Designing an antibody Fv against Protein ElaA

Target, Protein ElaA (its residues carry no prefix below): MTLSWTCKKFNDLSLTELYELLQLRSEVFVVEQACAFQDIDGQDMAAYHLLGHTPDGKLAAYARLFDAGIAYEEVSIGRVIVAPKFRRFGLGQELMRQAIAHCEQYFAPQPIKIGAQQYLERFYSSFGFVQCGDMYLEDGIPHIPMRRS
Starting Fv, heavy chain (H:) then light chain (L:), each numbered sequentially: VH: EVQLQESGPSLVKPSQTLSLTCSVTGDSVTKVLLSWIRKFPGNKLEYMGYIDINGNTDYHPSLKSRISITRDTSKNQYYLQLNSVTTEDTATYYCARHNIYYWGQGTSVTVSS VL: DIVLTQSPATLSVTPGDSVSLSCRASQSIWINLHWYQQKSHESPRLLIKYIKKLMSGIPSRFSGSGSGTDFTLSINSVETEDFGMYFCQQDFSTPYTFGGGTKLEIK

Modelled complex:
């Protein structure tokens, strides 16, 4: 499956694009994870929004990208999602490759820091991320800070 | 480090198409987010548009009907076309990479009969 | 379009003076305010991104502050190499726009 990739700043999203990405985030991080937290956290206005669409126009993959000095001192990737319907096509690896490439394209090559859910440590390690701090809980879910040089 | 160099004609007649090239050189660079910006006489700067690594473009609304940003990644060259120019398009034209963080040297273009 | 109004248009100072350059946005632009320097016959150089983040290689005498609609670039103890044009720029909403500039010149 080959996705069409776009990356836009908050105010450059169409209303439909914004609605669809927020709907996907709510489906995965709130409903599927059964976690009541404020996913729309006030940071979206300062972010680039990476969208992966199927050939028939369905949003299948998403990530939120921050330049250095916004979420962390480093460049950051967060809200990494493959839509449940499209999990089984290797899209998580393609999404991370695209997210890293867009960070390099937008912010020049530099370190990237993420707050990874702990159970995904091996997944992020495969892209060169290394744990750089102690585990912590975010909304009751174990996370580890990881950095890619 | 990635280097940018603009090139093209310094004089273009009204109603013609302005065509500029941005040559990108550097170690590991094959594709970048490439933007075009121009500086008018009197120091007014205008962001014209960009092309990203996926080939998607975005253009300033006032230019959208006559601007085209394209590339040839095999030559590491990016192109600006601006159709139907008038004397009001007289400016120094810059390409810039990684959004507008790093700028080329600029090239002066005069639109005159 | 979001208008950025810079003041003063010209600021005449002696090396060693400390100065502040103002940029005011026509609407809130969040943190998306950046500062550029352009010296005569040079390309613009990014000094500060996101209000206050100093770019690598920029002297610490430069700093930025502000929020929402009102932003300031400060230069503590101006040096002769600092004379030139200073522009603020927003990338909060398209079309992205620049201010009209402040010329920093020797008195």

Every structure and every outcome here is computed, not measured, so real binding could turn out differently.

What happens when L:lysine 49 to arginine, a framework substitution, is made in the starting design? It is predicted to bind better, and arginine joins the parent sequence. L:Lys49 forms a salt bridge with target Asp67; in this model L:Arg49 instead uses its side chain to hydrogen-bond the backbone of Ala68. Arginine keeps the positive charge and offers more hydrogen-bonding groups, which may be why it suits this spot. H:His98 loses its packing on Ala108.

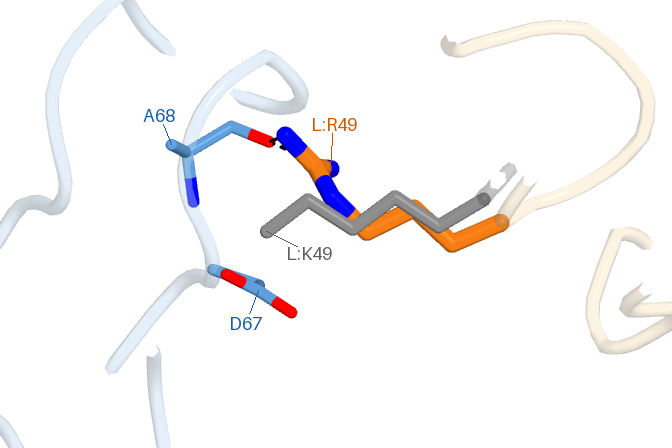
L:lysine 49 to arginine, with target residues Asp67 and Ala68; the old side chain is gray, the new one orange and the target blue. Throughout, dashed lines are the polar contacts of just the one model drawn; only those that persist from model to model count as bonds in the text.

In CDR-H2, how does H:isoleucine 53 to valine fare? The modelled interface deteriorates, so isoleucine stays. H:Ile53 packs against target Ala101, His102, Gln105 and Tyr106; H:Val53 keeps all of these except Ala101. Valine is one carbon smaller and probably fills the site less well. H:Asn54 also loses its packing on Trp5.

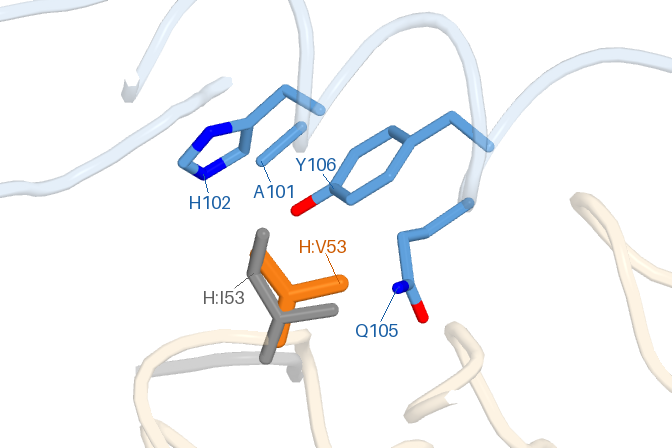
H:isoleucine 53 to valine, with target residues Ala101, His102, Gln105 and Tyr106.

Two substitutions now come together: H:valine 32 to phenylalanine in CDR-H1 and L:tryptophan 30 to serine in CDR-L1. What do they do as a pair? They are predicted to diminish binding, and neither is kept. Residue H:32 makes only marginal contact with target Gln105 either way, while L:Trp30 packs on Met45 and L:Ser30 finds no lasting partner. Small, polar serine probably cannot replace tryptophan's broad aromatic surface, though the pair leaves the blame unassigned. Several heavy-chain contacts shift too, including new ones to Gln105.

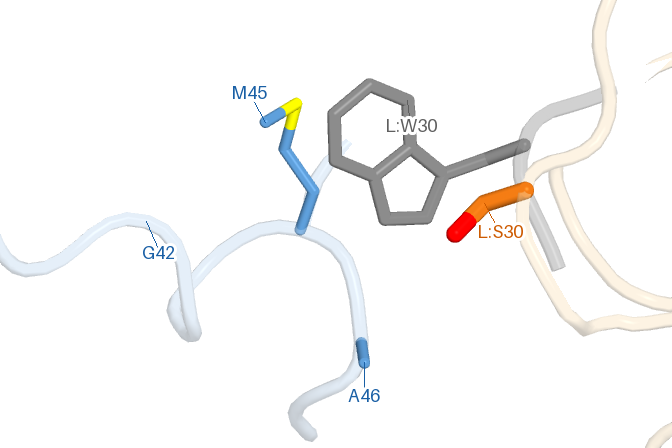
L:tryptophan 30 to serine, with target residues Gly42, Met45 and Ala46.

Next come H:asparagine 54 to aspartate in CDR-H2 and H:tyrosine 101 to arginine in CDR-H3. Is the pair an asset? It is computed to be favorable, and both substitutions enter the parent sequence. H:Asp54 keeps the packing on target Trp5 and the hydrogen bond to His102, but gives up asparagine's hydrogen bond to the Trp5 backbone. H:Tyr101 hydrogen-bonds Asp67; H:Arg101 forms a salt bridge with it, and also packs on Phe107 and hydrogen-bonds its backbone. Arginine's positive charge plausibly suits acidic Asp67, but the trial does not separate the two contributions.

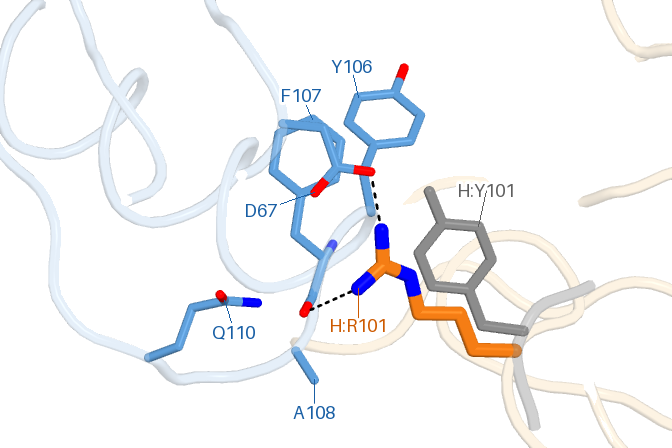
H:tyrosine 101 to arginine, with target residues Asp67, Tyr106, Phe107, Ala108 and Gln110.

Can the heavy chain take H:leucine 33 to serine, in CDR-H1, along with H:aspartate 54 to glutamate? The pair brings a large predicted loss, and the parent sequence is unchanged. H:Ser33 still touches target Gln105 and Tyr106, and even adds a hydrogen bond from its own backbone to Gln105. H:Glu54 stays against Trp5 and His102 but loses the hydrogen bond to His102. Serine offers less hydrophobic surface than leucine, which may matter beside Tyr106; how the loss divides between the two is unknown.

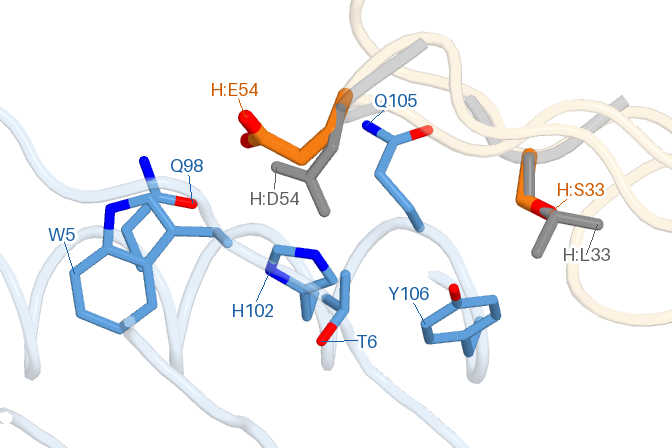
H:leucine 33 to serine and H:aspartate 54 to glutamate, with target residues Trp5, Thr6, Gln98, His102, Gln105 and Tyr106.

What if the same CDR-H1 position becomes larger, H:leucine 33 to tyrosine, together with H:isoleucine 53 to methionine? Predicted binding is essentially unchanged, and the parent sequence stands. H:Tyr33 packs on target Gln105 and Tyr106 as leucine does, and adds a backbone hydrogen bond to Gln105. H:Met53 retains the packing on Ala101, His102 and Gln105 but loses isoleucine's backbone hydrogen bond to Gln105. Both newcomers are sizeable, which may be why the packing survives.

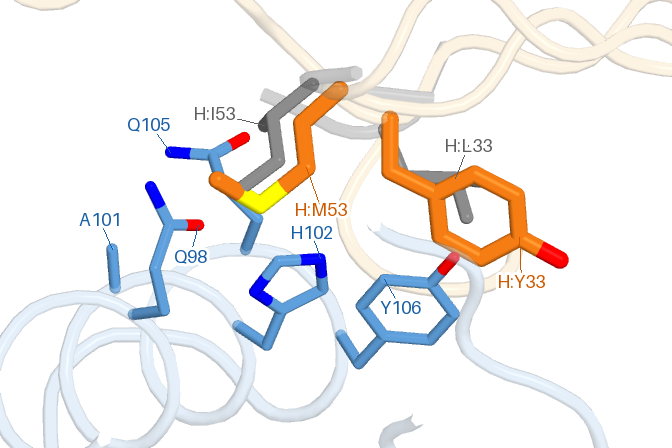
H:leucine 33 to tyrosine and H:isoleucine 53 to methionine, with target residues Gln98, Ala101, His102, Gln105 and Tyr106.

Does CDR-H3 need a charge at its tip? Consider H:arginine 101 to methionine, alone. It is predicted to bind worse, so arginine remains. Gone are the salt bridge with target Asp67 and both contacts with Phe107; H:Met101 packs on Ala108 instead. Methionine is uncharged and cannot answer Asp67, a likely reason for the loss. On the light chain, L:Arg49 loses its hydrogen bond to the Ala68 backbone, and L:Lys53 lets go of Gly69.

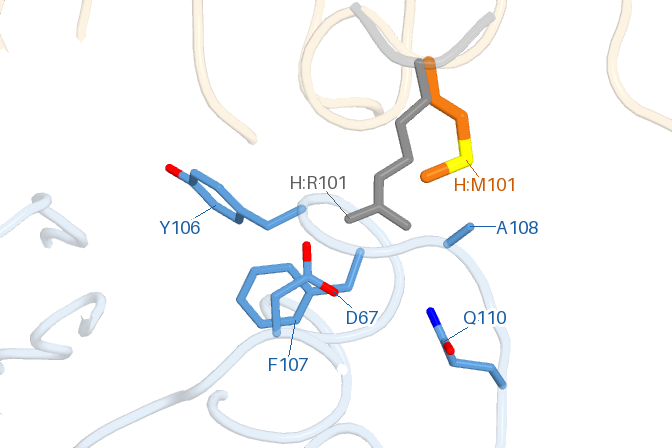
H:arginine 101 to methionine, with target residues Asp67, Tyr106, Phe107, Ala108 and Gln110.

L:aspartate 91 to proline removes a charge from CDR-L3. At what cost? No clear change is predicted, and aspartate is retained. L:Asp91 holds target Lys9 with a salt bridge, packing and a backbone hydrogen bond; L:Pro91 only grazes it. Meanwhile L:Asn32 gains hydrogen bonds to Lys9 and to the Met45 backbone, which may compensate, although L:Tyr50 loses its hydrogen bond to Asp67.

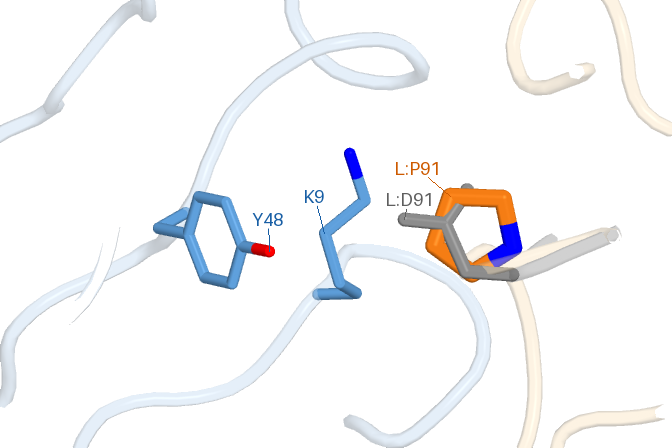
L:aspartate 91 to proline, with target residues Lys9 and Tyr48.

H:valine 32 to phenylalanine returns, now beside L:serine 93 to arginine in CDR-L3. What does this combination do? It is predicted to boost binding, and both substitutions are carried forward. The direct contacts do not explain it: H:Phe32 brushes target Gln105 just as valine does, and L:Arg93 trades serine's hydrogen bond and packing on Asn11 for slight contact with Asn11 and Asp12. Elsewhere, H:Leu33 gains a backbone-to-backbone hydrogen bond with Gln105, L:Trp30 packs on Ala46, and the backbone of L:Phe92 hydrogen-bonds Asn11. Arginine's charge near Asp12 might help, but neither substitution can be credited alone.

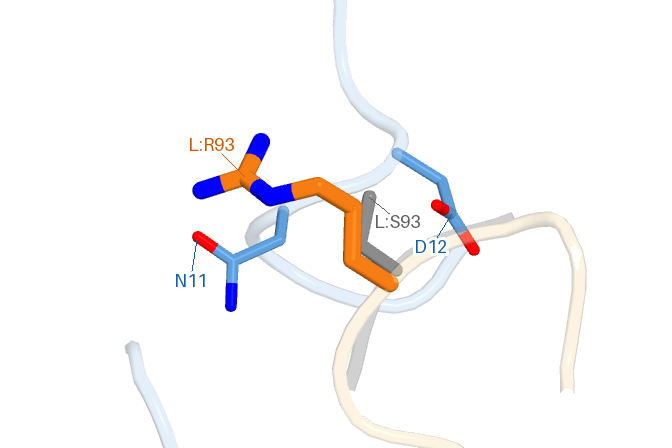
L:serine 93 to arginine, with target residues Asn11 and Asp12.

How much rests on one methyl group in CDR-L3, tested by L:threonine 94 to serine? Very little, it seems: the modelled interface holds level, and threonine stays. The backbone hydrogen bond from L:Thr94 to target Asp12 gives way to a light touch from L:Ser94. The two side chains are similar in size and polarity, which fits the small effect.

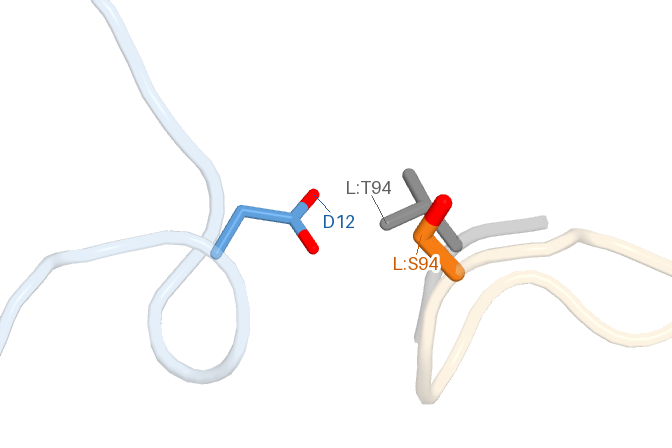
L:threonine 94 to serine, with target residue Asp12.

Would an aromatic ring and an amide serve the heavy chain, as H:leucine 33 to phenylalanine with H:isoleucine 53 to asparagine? Together they are computed to be strongly unfavorable, and both are dropped. H:Phe33 keeps its packing on target Tyr106 but loses contact with Gln105, including the backbone hydrogen bond. H:Asn53 holds on to Gln105 yet leaves Ala101 and His102. Polar asparagine is probably a poor stand-in for isoleucine's hydrophobic packing, though the shares of the loss remain unknown. H:Asn56 also loses its hydrogen bond to the Trp5 backbone.

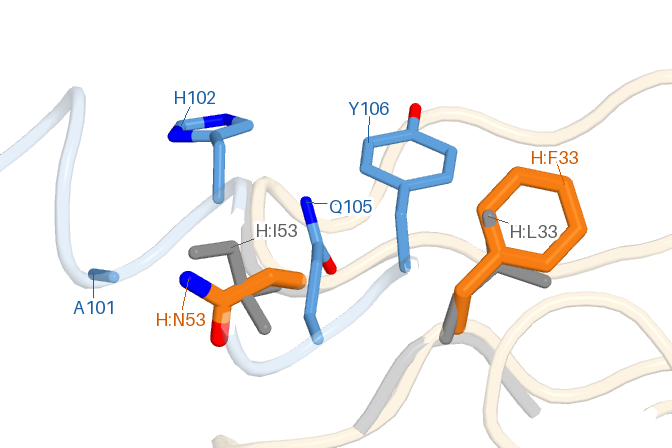
H:leucine 33 to phenylalanine and H:isoleucine 53 to asparagine, with target residues Ala101, His102, Gln105 and Tyr106.

In CDR-H3, does H:tyrosine 102 to isoleucine matter? Hardly: predicted binding stays about where it was, and tyrosine remains. H:Tyr102 barely reaches target Ala108, and H:Ile102 has no lasting contact, so there is little to lose directly. The model also drops H:Leu33's backbone hydrogen bond with Gln105 and H:Asn99's contacts with Tyr48 and Tyr106; why this costs nothing overall is unclear.

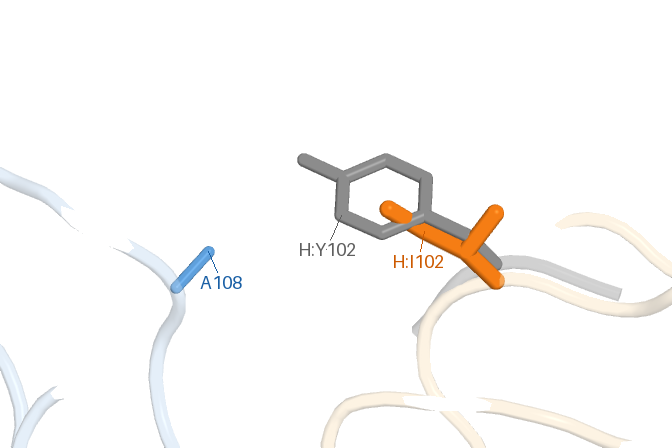
H:tyrosine 102 to isoleucine, with target residue Ala108.

What follows from H:phenylalanine 32 to glycine plus H:isoleucine 53 to threonine? The modelled interface deteriorates sharply, and the parent sequence is kept. H:Gly32 touches target Gln105 as faintly as phenylalanine does. H:Thr53 adds a side-chain hydrogen bond to Gln105 but loses the packing on Ala101 and His102. Threonine is smaller and more polar than isoleucine, a plausible part of the problem, but glycine's share cannot be ruled out.

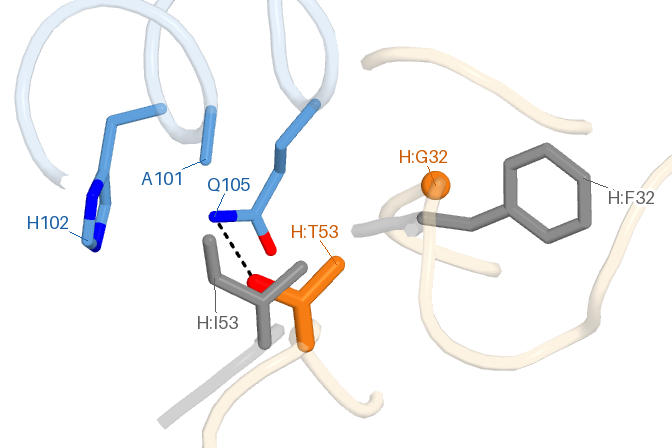
H:phenylalanine 32 to glycine and H:isoleucine 53 to threonine, with target residues Ala101, His102 and Gln105.

Could a different ring-and-nitrogen side chain do arginine's job, in H:arginine 101 to histidine, paired with L:threonine 94 to asparagine? The pair is predicted to bind far worse, and neither is adopted. H:His101 loses the salt bridge with target Asp67 and merely skims Tyr106 and Phe107. L:Asn94 still reaches Asp12, now through a side-chain hydrogen bond. Histidine is shorter than arginine and less reliably charged, which probably hurts, though the pair is not separated. L:Arg49 also loses its hydrogen bond to the Ala68 backbone.

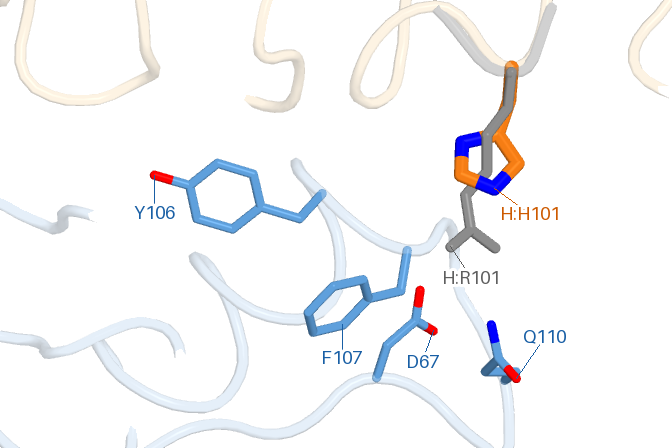
H:arginine 101 to histidine, with target residues Asp67, Tyr106, Phe107 and Gln110.

The best design overall is the parent sequence left standing after these trials. It carries H:Phe32, H:Asp54, H:Arg101, L:Arg49 and L:Arg93, and is predicted to bind far better than the start.

Best design: VH: EVQLQESGPSLVKPSQTLSLTCSVTGDSVTKFLLSWIRKFPGNKLEYMGYIDIDGNTDYHPSLKSRISITRDTSKNQYYLQLNSVTTEDTATYYCARHNIRYWGQGTSVTVSS VL: DIVLTQSPATLSVTPGDSVSLSCRASQSIWINLHWYQQKSHESPRLLIRYIKKLMSGIPSRFSGSGSGTDFTLSINSVETEDFGMYFCQQDFRTPYTFGGGTKLEIK

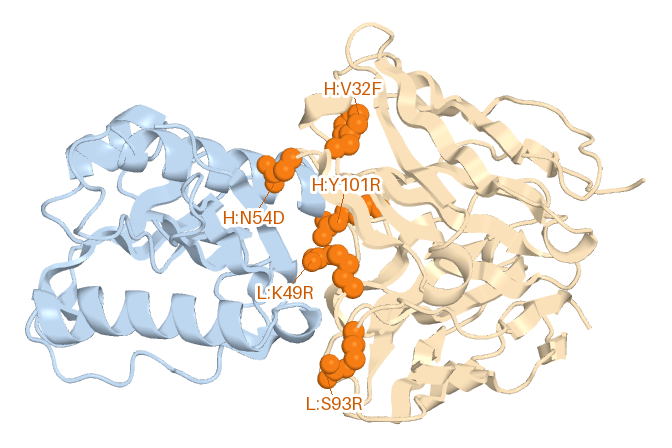
The whole final complex, target pale blue and binder pale orange, with side chains that differ from the start as orange spheres.

What does this target want, as far as the predictions go? Around Asp67 they favor positive charge. Arginine at H:101 is the clearest case: methionine alone is worse, and histidine is much worse in a pair. At L:49 arginine is preferred to lysine, and in the final model it contacts both Asp67 and the Ala68 backbone.

Against Ala101, His102 and Gln105, H:53 calls for a large hydrophobic side chain. Isoleucine serves well and methionine is tolerated in a pair; valine alone is worse, and asparagine and threonine belong to pairs with large losses. Leucine at H:33 is the safe choice beside Gln105 and Tyr106. Tyrosine is tolerated in a pair, while serine and phenylalanine appear only in badly losing pairs. Aspartate at H:54 keeps a hydrogen bond to His102 that glutamate loses, and tryptophan at L:30 covers Met45 and Ala46 where serine does not, but both lessons rest on paired substitutions.

L:91, L:94 and H:102 look more forgiving, since proline, serine and isoleucine respectively change little there. The separate effects of H:Phe32 and L:Arg93 remain open. The main things to avoid are losing the charge at H:101 and shrinking H:53 or making it polar.